# Designing a nanobody against a RelE/ParE family toxin

The target was a type II toxin-antitoxin system RelE/ParE family toxin from Bacillales.

Target sequence: MYDIKFASKRVEKEMKSFSKDEIKMIEEAMNILSKNPRPANLDFGSVNRCTDVKRIKAKRLRVFYMIDDKNAVVQIGKIENRDSHCYGKDPRTWFQSRVC

Starting nanobody, numbered sequentially: QVQLQESGGGLVQAGGSLRLSCAASEHTYVGFTMGWFRQAPGKEREFVAAIRWYDGDTYYADSVKGRFTISRDNAKRTQYLQMSSLKPEDTAVYYCAASFSYSLRPKPSDYDYWGQGTQVTVSS

Computed backbone of the complex, before any changes:
């Protein structure tokens, strides 16, 4: 199983803004990723032009993360509503370590 | 500001039982997991038990397995530590803690929020 961590305190702060229902969606997604960080469903894929960053769909939310297979860790870099576009946001700012 | 508050500590005879409670002061979200740690005078803080909010999965220190039960009430966002068959060696200040780690962790450094502690004293 994989450990799930937030990549930064910004993600922890963002968790306070989600509703009870959204938190349930996030927790379900974390449970799935802890068992398999590359699920066969949930619209799993890599971020365009930044294939180190993975994404899934958790109901109406998108979860962006990195996989550290060596240490069996998933680092969550961003959680956002599907309506918001991350096209204007650089995934490299979501993580403490260098990505992409 | 998130604060965790323990309650239910006190003095109890060996062989007795005690239930500790832990709740957050302001926000329903305190992390993915909760735990209990304890510290006796002159000793390092020791892991006791942990629980995950989502599924109620639990992890116990070997020293308390079969005697202590951790549980949670999701509606109240409150967690409990039921302590039974108490021994004088269980005497300590008990701290609840919360973690953004989804995995159940036995190390204090993996916990982000801490309560003030509640004293449990087990007399022989």

Structures and outcomes were computed rather than measured, so read every binding effect as a prediction.

## 1. Tyr29 to Ile, Phe32 to Tyr

In CDR1, Tyr29 touched the target's Met15 and Ile23, while Phe32 lay against its Phe6, Ile26, Glu27 and Met30. Changing both brought a large predicted loss. No reliable pose emerged, and the effects could not be separated, so the starting design remained the incumbent.

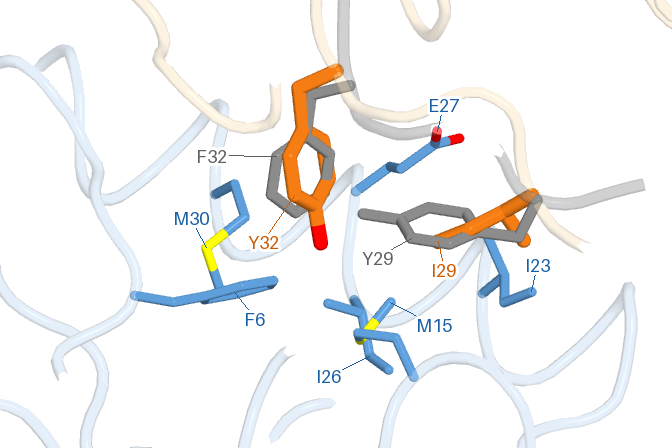
Tyr29 to Ile and Phe32 to Tyr overlaid on the earlier pose near target Phe6, Met15, Ile23 and Met30, with old side chains gray, new ones orange and target residues blue. Each close-up shows one of several predicted models, with close polar atoms joined by dashes; the text follows the consensus of the predictions, so the two can differ.

## 2. Phe32 to His

This round changed only Phe32, in its mostly hydrophobic patch. Predicted affinity decreased sharply, and the model could not place the binder confidently. A smaller, polar ring probably suited the target's Phe6, Ile26 and Met30 poorly.

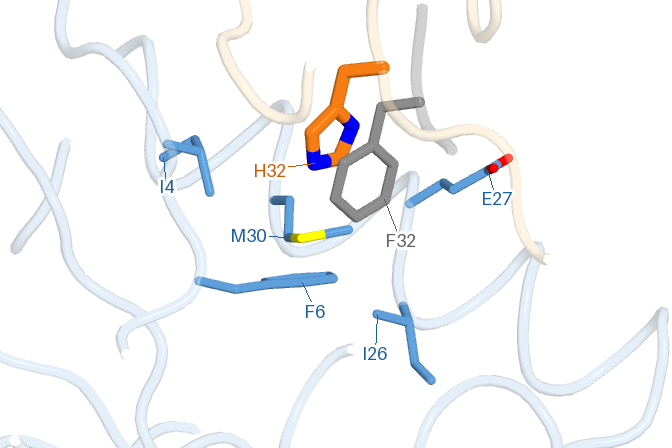
Phe32 to His beside target Phe6, Ile26 and Met30.

## 3. Tyr102 to Asn

Tyr102 in CDR3 paired backbones with the target's Ile4, touched Ile4, Met30, Asn31 and Ser34, and hydrogen-bonded to Asn31. The Asn variant was expected to be a much weaker binder. Its pose was uncertain, but Asn likely could not replace the ring's broad surface.

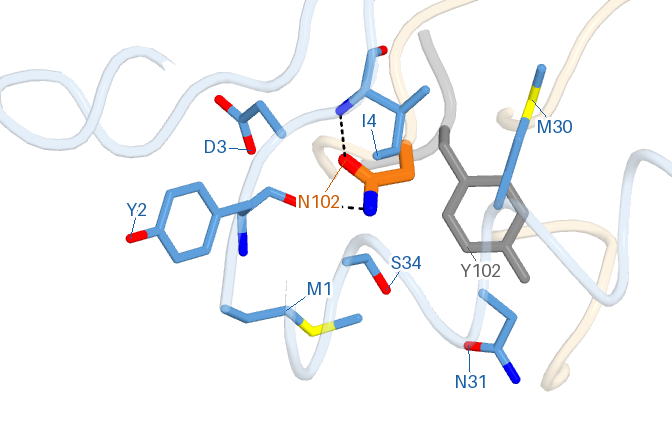
Tyr102 to Asn near target Ile4, Met30, Asn31 and Ser34.

## 4. Tyr54 to Glu, Ser101 to Asn

Tyr54 in CDR2 rested on the target's Glu27, Glu28 and Asn31, and Ser101 in CDR3 hydrogen-bonded to its Asp3. The pair was predicted to diminish binding greatly, leaving no dependable pose. Repulsion from the target's glutamates was plausible, though neither change was tested alone.

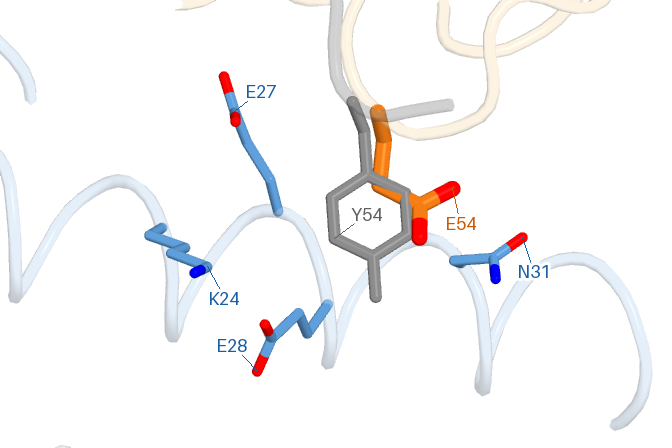
Tyr54 to Glu near target Glu27, Glu28 and Asn31.

## 5. Asp112 to Thr

Asp112 in CDR3 sat close to the target's Glu12, also negative. Predicted affinity increased with Thr, and this variant became the incumbent. Thr112 only grazed Glu12, so the benefit probably came from relieving repulsion.

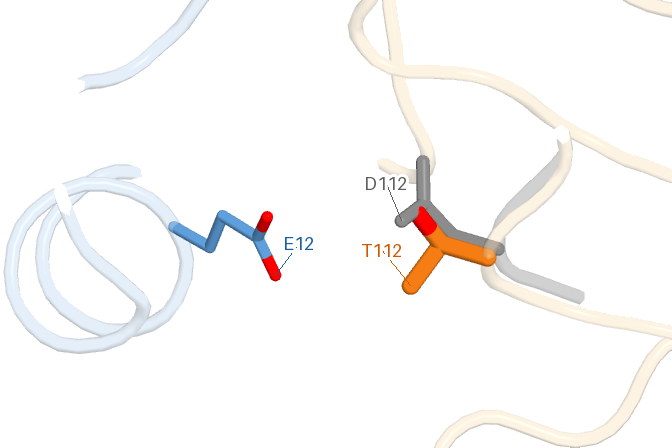
Asp112 to Thr beside target Glu12.

## 6. Tyr102 to Ala

Tyr102 bridged the target's Ile4 strand and the helix carrying Met30. Trimming it to Ala caused a large predicted loss, with no trustworthy pose. Ala could in principle pair backbones too, which suggested that the side chain was needed.

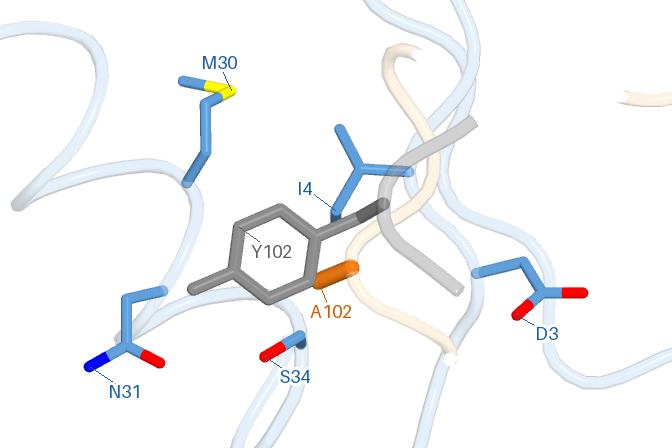
Tyr102 to Ala near target Ile4, Met30 and Asn31.

## 7. Ser101 to Phe

Ser101 supplied a hydrogen bond to the target's Asp3. Phe was predicted to boost binding and was carried forward. The ring lay along the target's Lys5, and the binder's Arg105 no longer sat near that like charge. Together these apparently outweighed the lost bond.

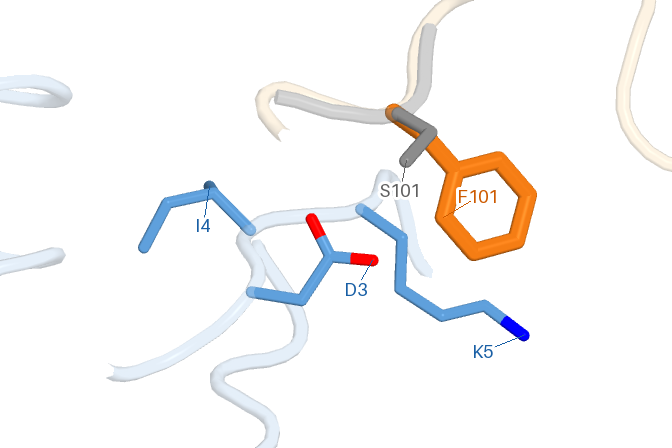
Ser101 to Phe beside target Asp3, Ile4 and Lys5.

## 8. Ser103 to Gly

Ser103 in CDR3 held the target's Asp3 through close contact and hydrogen bonds, including a backbone one. Gly gave a predicted loss and was dropped. It hardly reached Asp3, and its flexibility may also have loosened the loop.

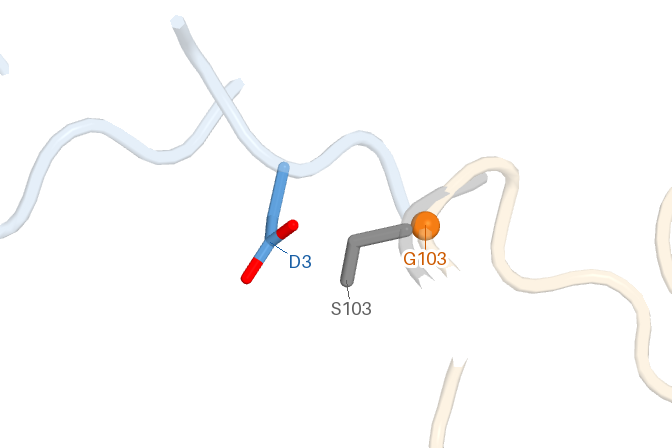
Ser103 to Gly beside target Asp3.

## 9. Phe32 to Leu, Tyr54 to Arg

In the incumbent, Phe32 touched the target's Phe6, Glu27 and Met30, and Tyr54 its Glu27, Glu28 and Asn31. Predicted affinity decreased steeply with this pair. Leu32 reached Ile4 and Met30, while Arg54 touched Asn31 and formed a salt bridge with Glu28. The binder's Tyr102 also lost contact with target Met30. The salt bridge apparently could not compensate for the disturbed aromatic packing.

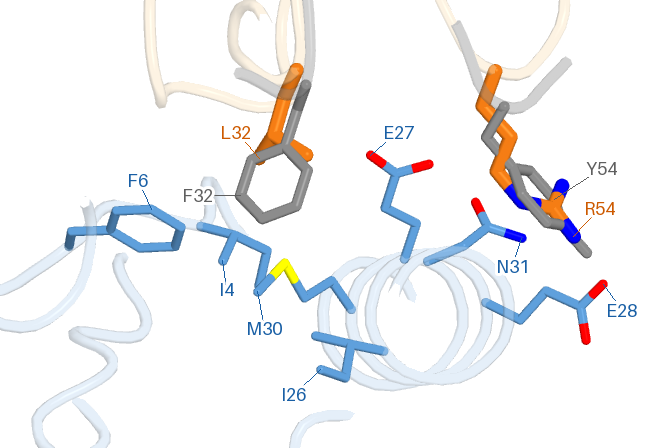
Phe32 to Leu and Tyr54 to Arg near target Phe6, Glu28, Met30 and Asn31.

## 10. Phe101 to Trp, Tyr102 to Trp

Phe101 leaned on the target's Lys5, and Tyr102 spanned its Ile4, Met30, Asn31 and Ser34. The double change yielded a predicted gain and became the incumbent. Trp101 covered Asp3 as well as Lys5. Trp102 kept the backbone pairing and added Glu27, giving up Ser34 and the Asn31 hydrogen bond. The larger rings probably buried more surface, though this round could not divide the credit.

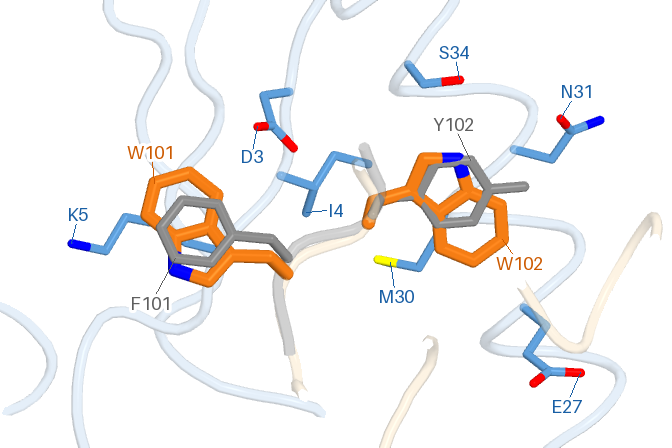
Phe101 to Trp and Tyr102 to Trp near target Asp3, Ile4, Lys5 and Met30.

## 11. Tyr29 to Arg

Tyr29 still touched the target's Met15 and Ile23. With Arg, predicted affinity was essentially unchanged, and the incumbent stayed. Arg29 lay against the target's Lys16 instead, suggesting that the original contacts were dispensable.

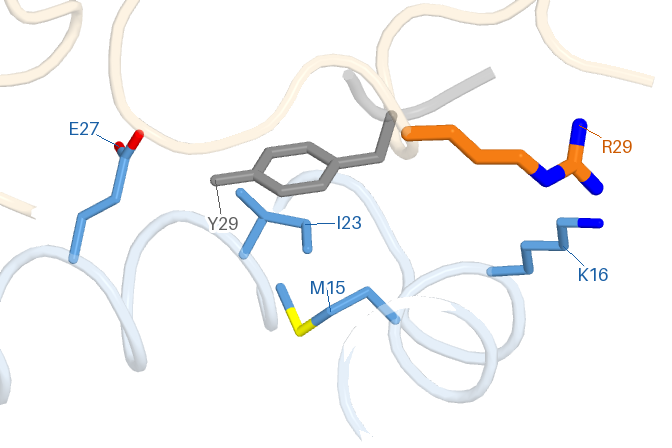
Tyr29 to Arg near target Met15, Lys16 and Ile23.

## 12. Ser103 to Arg

Ser103 was hydrogen-bonded to the target's Asp3. The Arg variant was expected to bind about as well and was not adopted. Arg103 kept the backbone bond and lay against Asp3 without a salt bridge. The binder's Trp102 gained a backbone bond to Asp3, while its Phe100 lost target Met15, so the shifts may have cancelled.

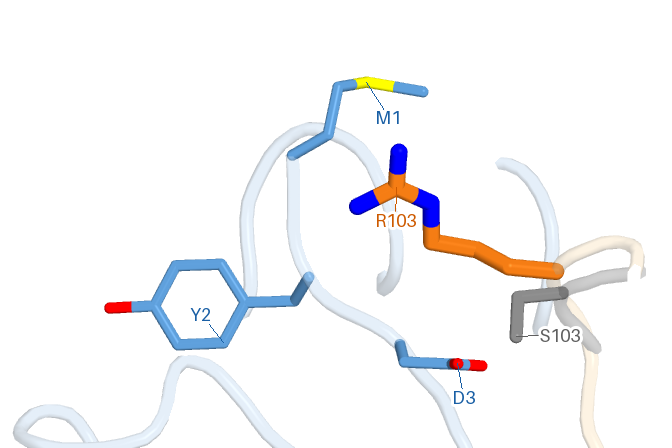
Ser103 to Arg near target Met1, Tyr2 and Asp3.

## 13. Tyr29 to Ile, Trp102 to Gln

Tyr29 contacted the target's Met15 and Ile23, and Trp102 its Ile4, Glu27, Met30 and Asn31. A large predicted loss followed, without a credible pose. Earlier rounds made the missing ring at 102 the likelier cause, although Ile29 was never tested alone.

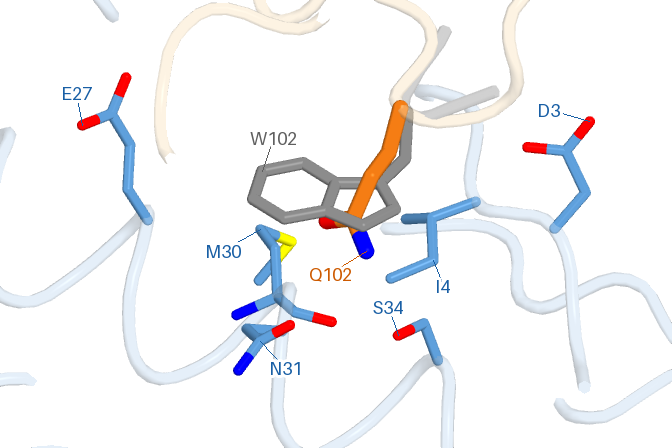
Trp102 to Gln overlaid on the earlier pose near target Ile4, Glu27, Met30 and Asn31.

## 14. Phe32 to Tyr, Arg105 to Tyr

Phe32 occupied the patch around the target's Phe6 and Met30, and Arg105 in CDR3 formed a salt bridge with its Asp3. This variant was expected to be a far weaker binder. It could not be placed reliably. Tyr105 could not supply the salt bridge, but either change might have been responsible.

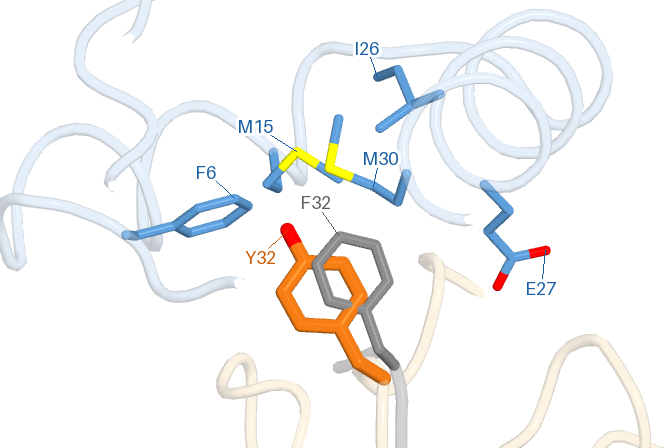
Phe32 to Tyr overlaid on the earlier pose near target Phe6, Ile26 and Met30.

## 15. Phe32 to Tyr

Here the sole change added a hydroxyl to the ring touching the target's Phe6, Ile26, Glu27 and Met30. That was predicted to diminish binding severely. Tyr32 kept only Phe6 and Met30. The binder's Phe100 lost target Met15, although Trp102 gained a backbone bond to target Asp3. The patch seemingly could not accommodate the polar group, which could also explain rounds 1 and 14.

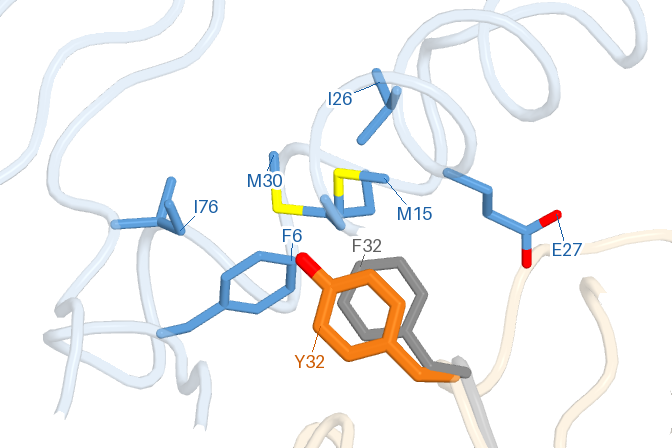
Phe32 to Tyr among target Phe6, Ile26, Glu27 and Met30.

## 16. Thr112 to Asn

By now, Thr112 was hydrogen-bonded to the target's Glu12. Asn made no appreciable predicted difference, so Thr stayed. Asn112 kept the bond, suggesting that either neutral polar side chain sufficed.

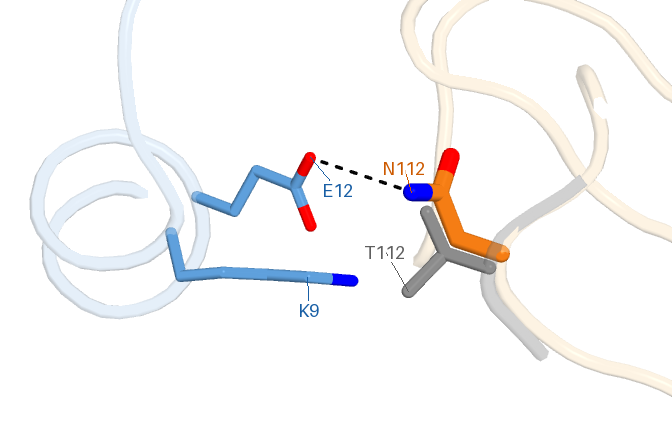
Thr112 to Asn near target Lys9 and Glu12.

## 17. Trp53 to His, Trp101 to Phe

Trp53 in CDR2 only brushed the target's Glu27, while Trp101 covered its Asp3 and Lys5. Predicted affinity held steady, and the incumbent was retained. His53 remained peripheral, Phe101 touched only Lys5, and the binder's Tyr29 picked up target Glu27. This hinted that round 10's gain owed more to Trp102.

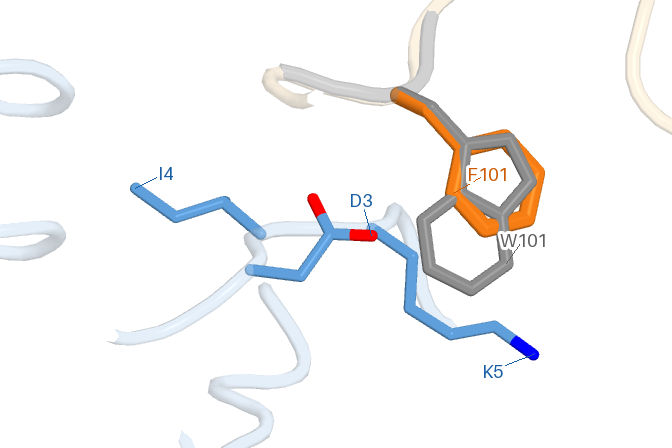
Trp101 to Phe beside target Asp3, Ile4 and Lys5.

## 18. Tyr29 to Val, Phe100 to Arg

Tyr29 touched the target's Met15 and Ile23, and Phe100 in CDR3 its Phe6, Glu12 and Met15. The result was a predicted loss. Val29 kept only Ile23, and Arg100 formed a salt bridge with Glu12 but left Phe6 and Met15. The binder's Phe32 also lost target Ile26 and Glu27. New contacts from binder Trp101, Trp102 and Tyr113, to target Val73, Asp3 and Glu12 respectively, apparently did not offset the lost hydrophobic packing.

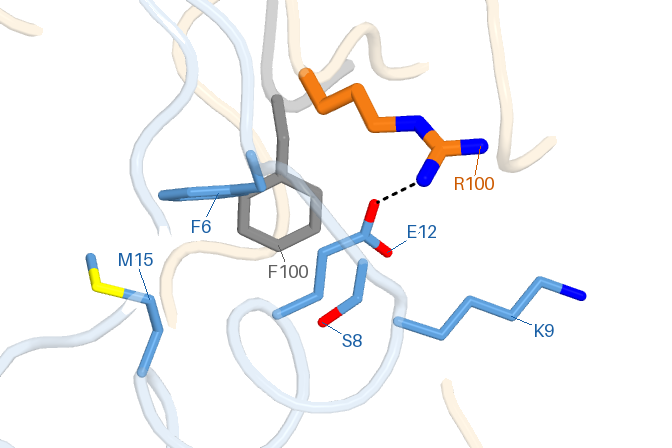
Phe100 to Arg near target Phe6, Glu12 and Met15.

## What this target wants from a binder

The best design came from round 10 and carried Ser101 to Trp, Tyr102 to Trp and Asp112 to Thr. It had a confidently modelled interface and was expected to be a much stronger binder than the start.

Final sequence: QVQLQESGGGLVQAGGSLRLSCAASEHTYVGFTMGWFRQAPGKEREFVAAIRWYDGDTYYADSVKGRFTISRDNAKRTQYLQMSSLKPEDTAVYYCAASFWWSLRPKPSDYTYWGQGTQVTVSS

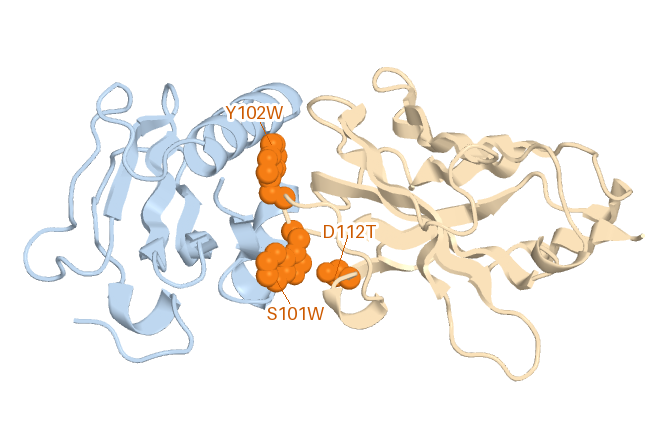
The final complex, with the target pale blue, the binder pale orange and the changed side chains as orange spheres.

The predictions favored an aromatic core: binder Phe32 against the target's Phe6, Ile26 and Met30, and a large ring at binder position 102 beside target Ile4 and Met30, with its backbone paired to Ile4. Binder Phe100 and Tyr54 also looked worth keeping, though both were changed only in combinations.

Around that core, they favored Phe or Trp at binder position 101 over target Lys5, a residue at 103 that maintained hydrogen bonding to target Asp3, and a neutral polar residue at 112 facing target Glu12. Binder Arg105 kept its salt bridge to Asp3 but was never tested alone, while positions 29 and 53 appeared to allow some variation.

The things to avoid were polar rings at binder position 32, small or nonaromatic residues at 102, Gly at 103 and a negative charge at 112. Variants that traded aromatic packing for a new salt bridge also lost predicted affinity.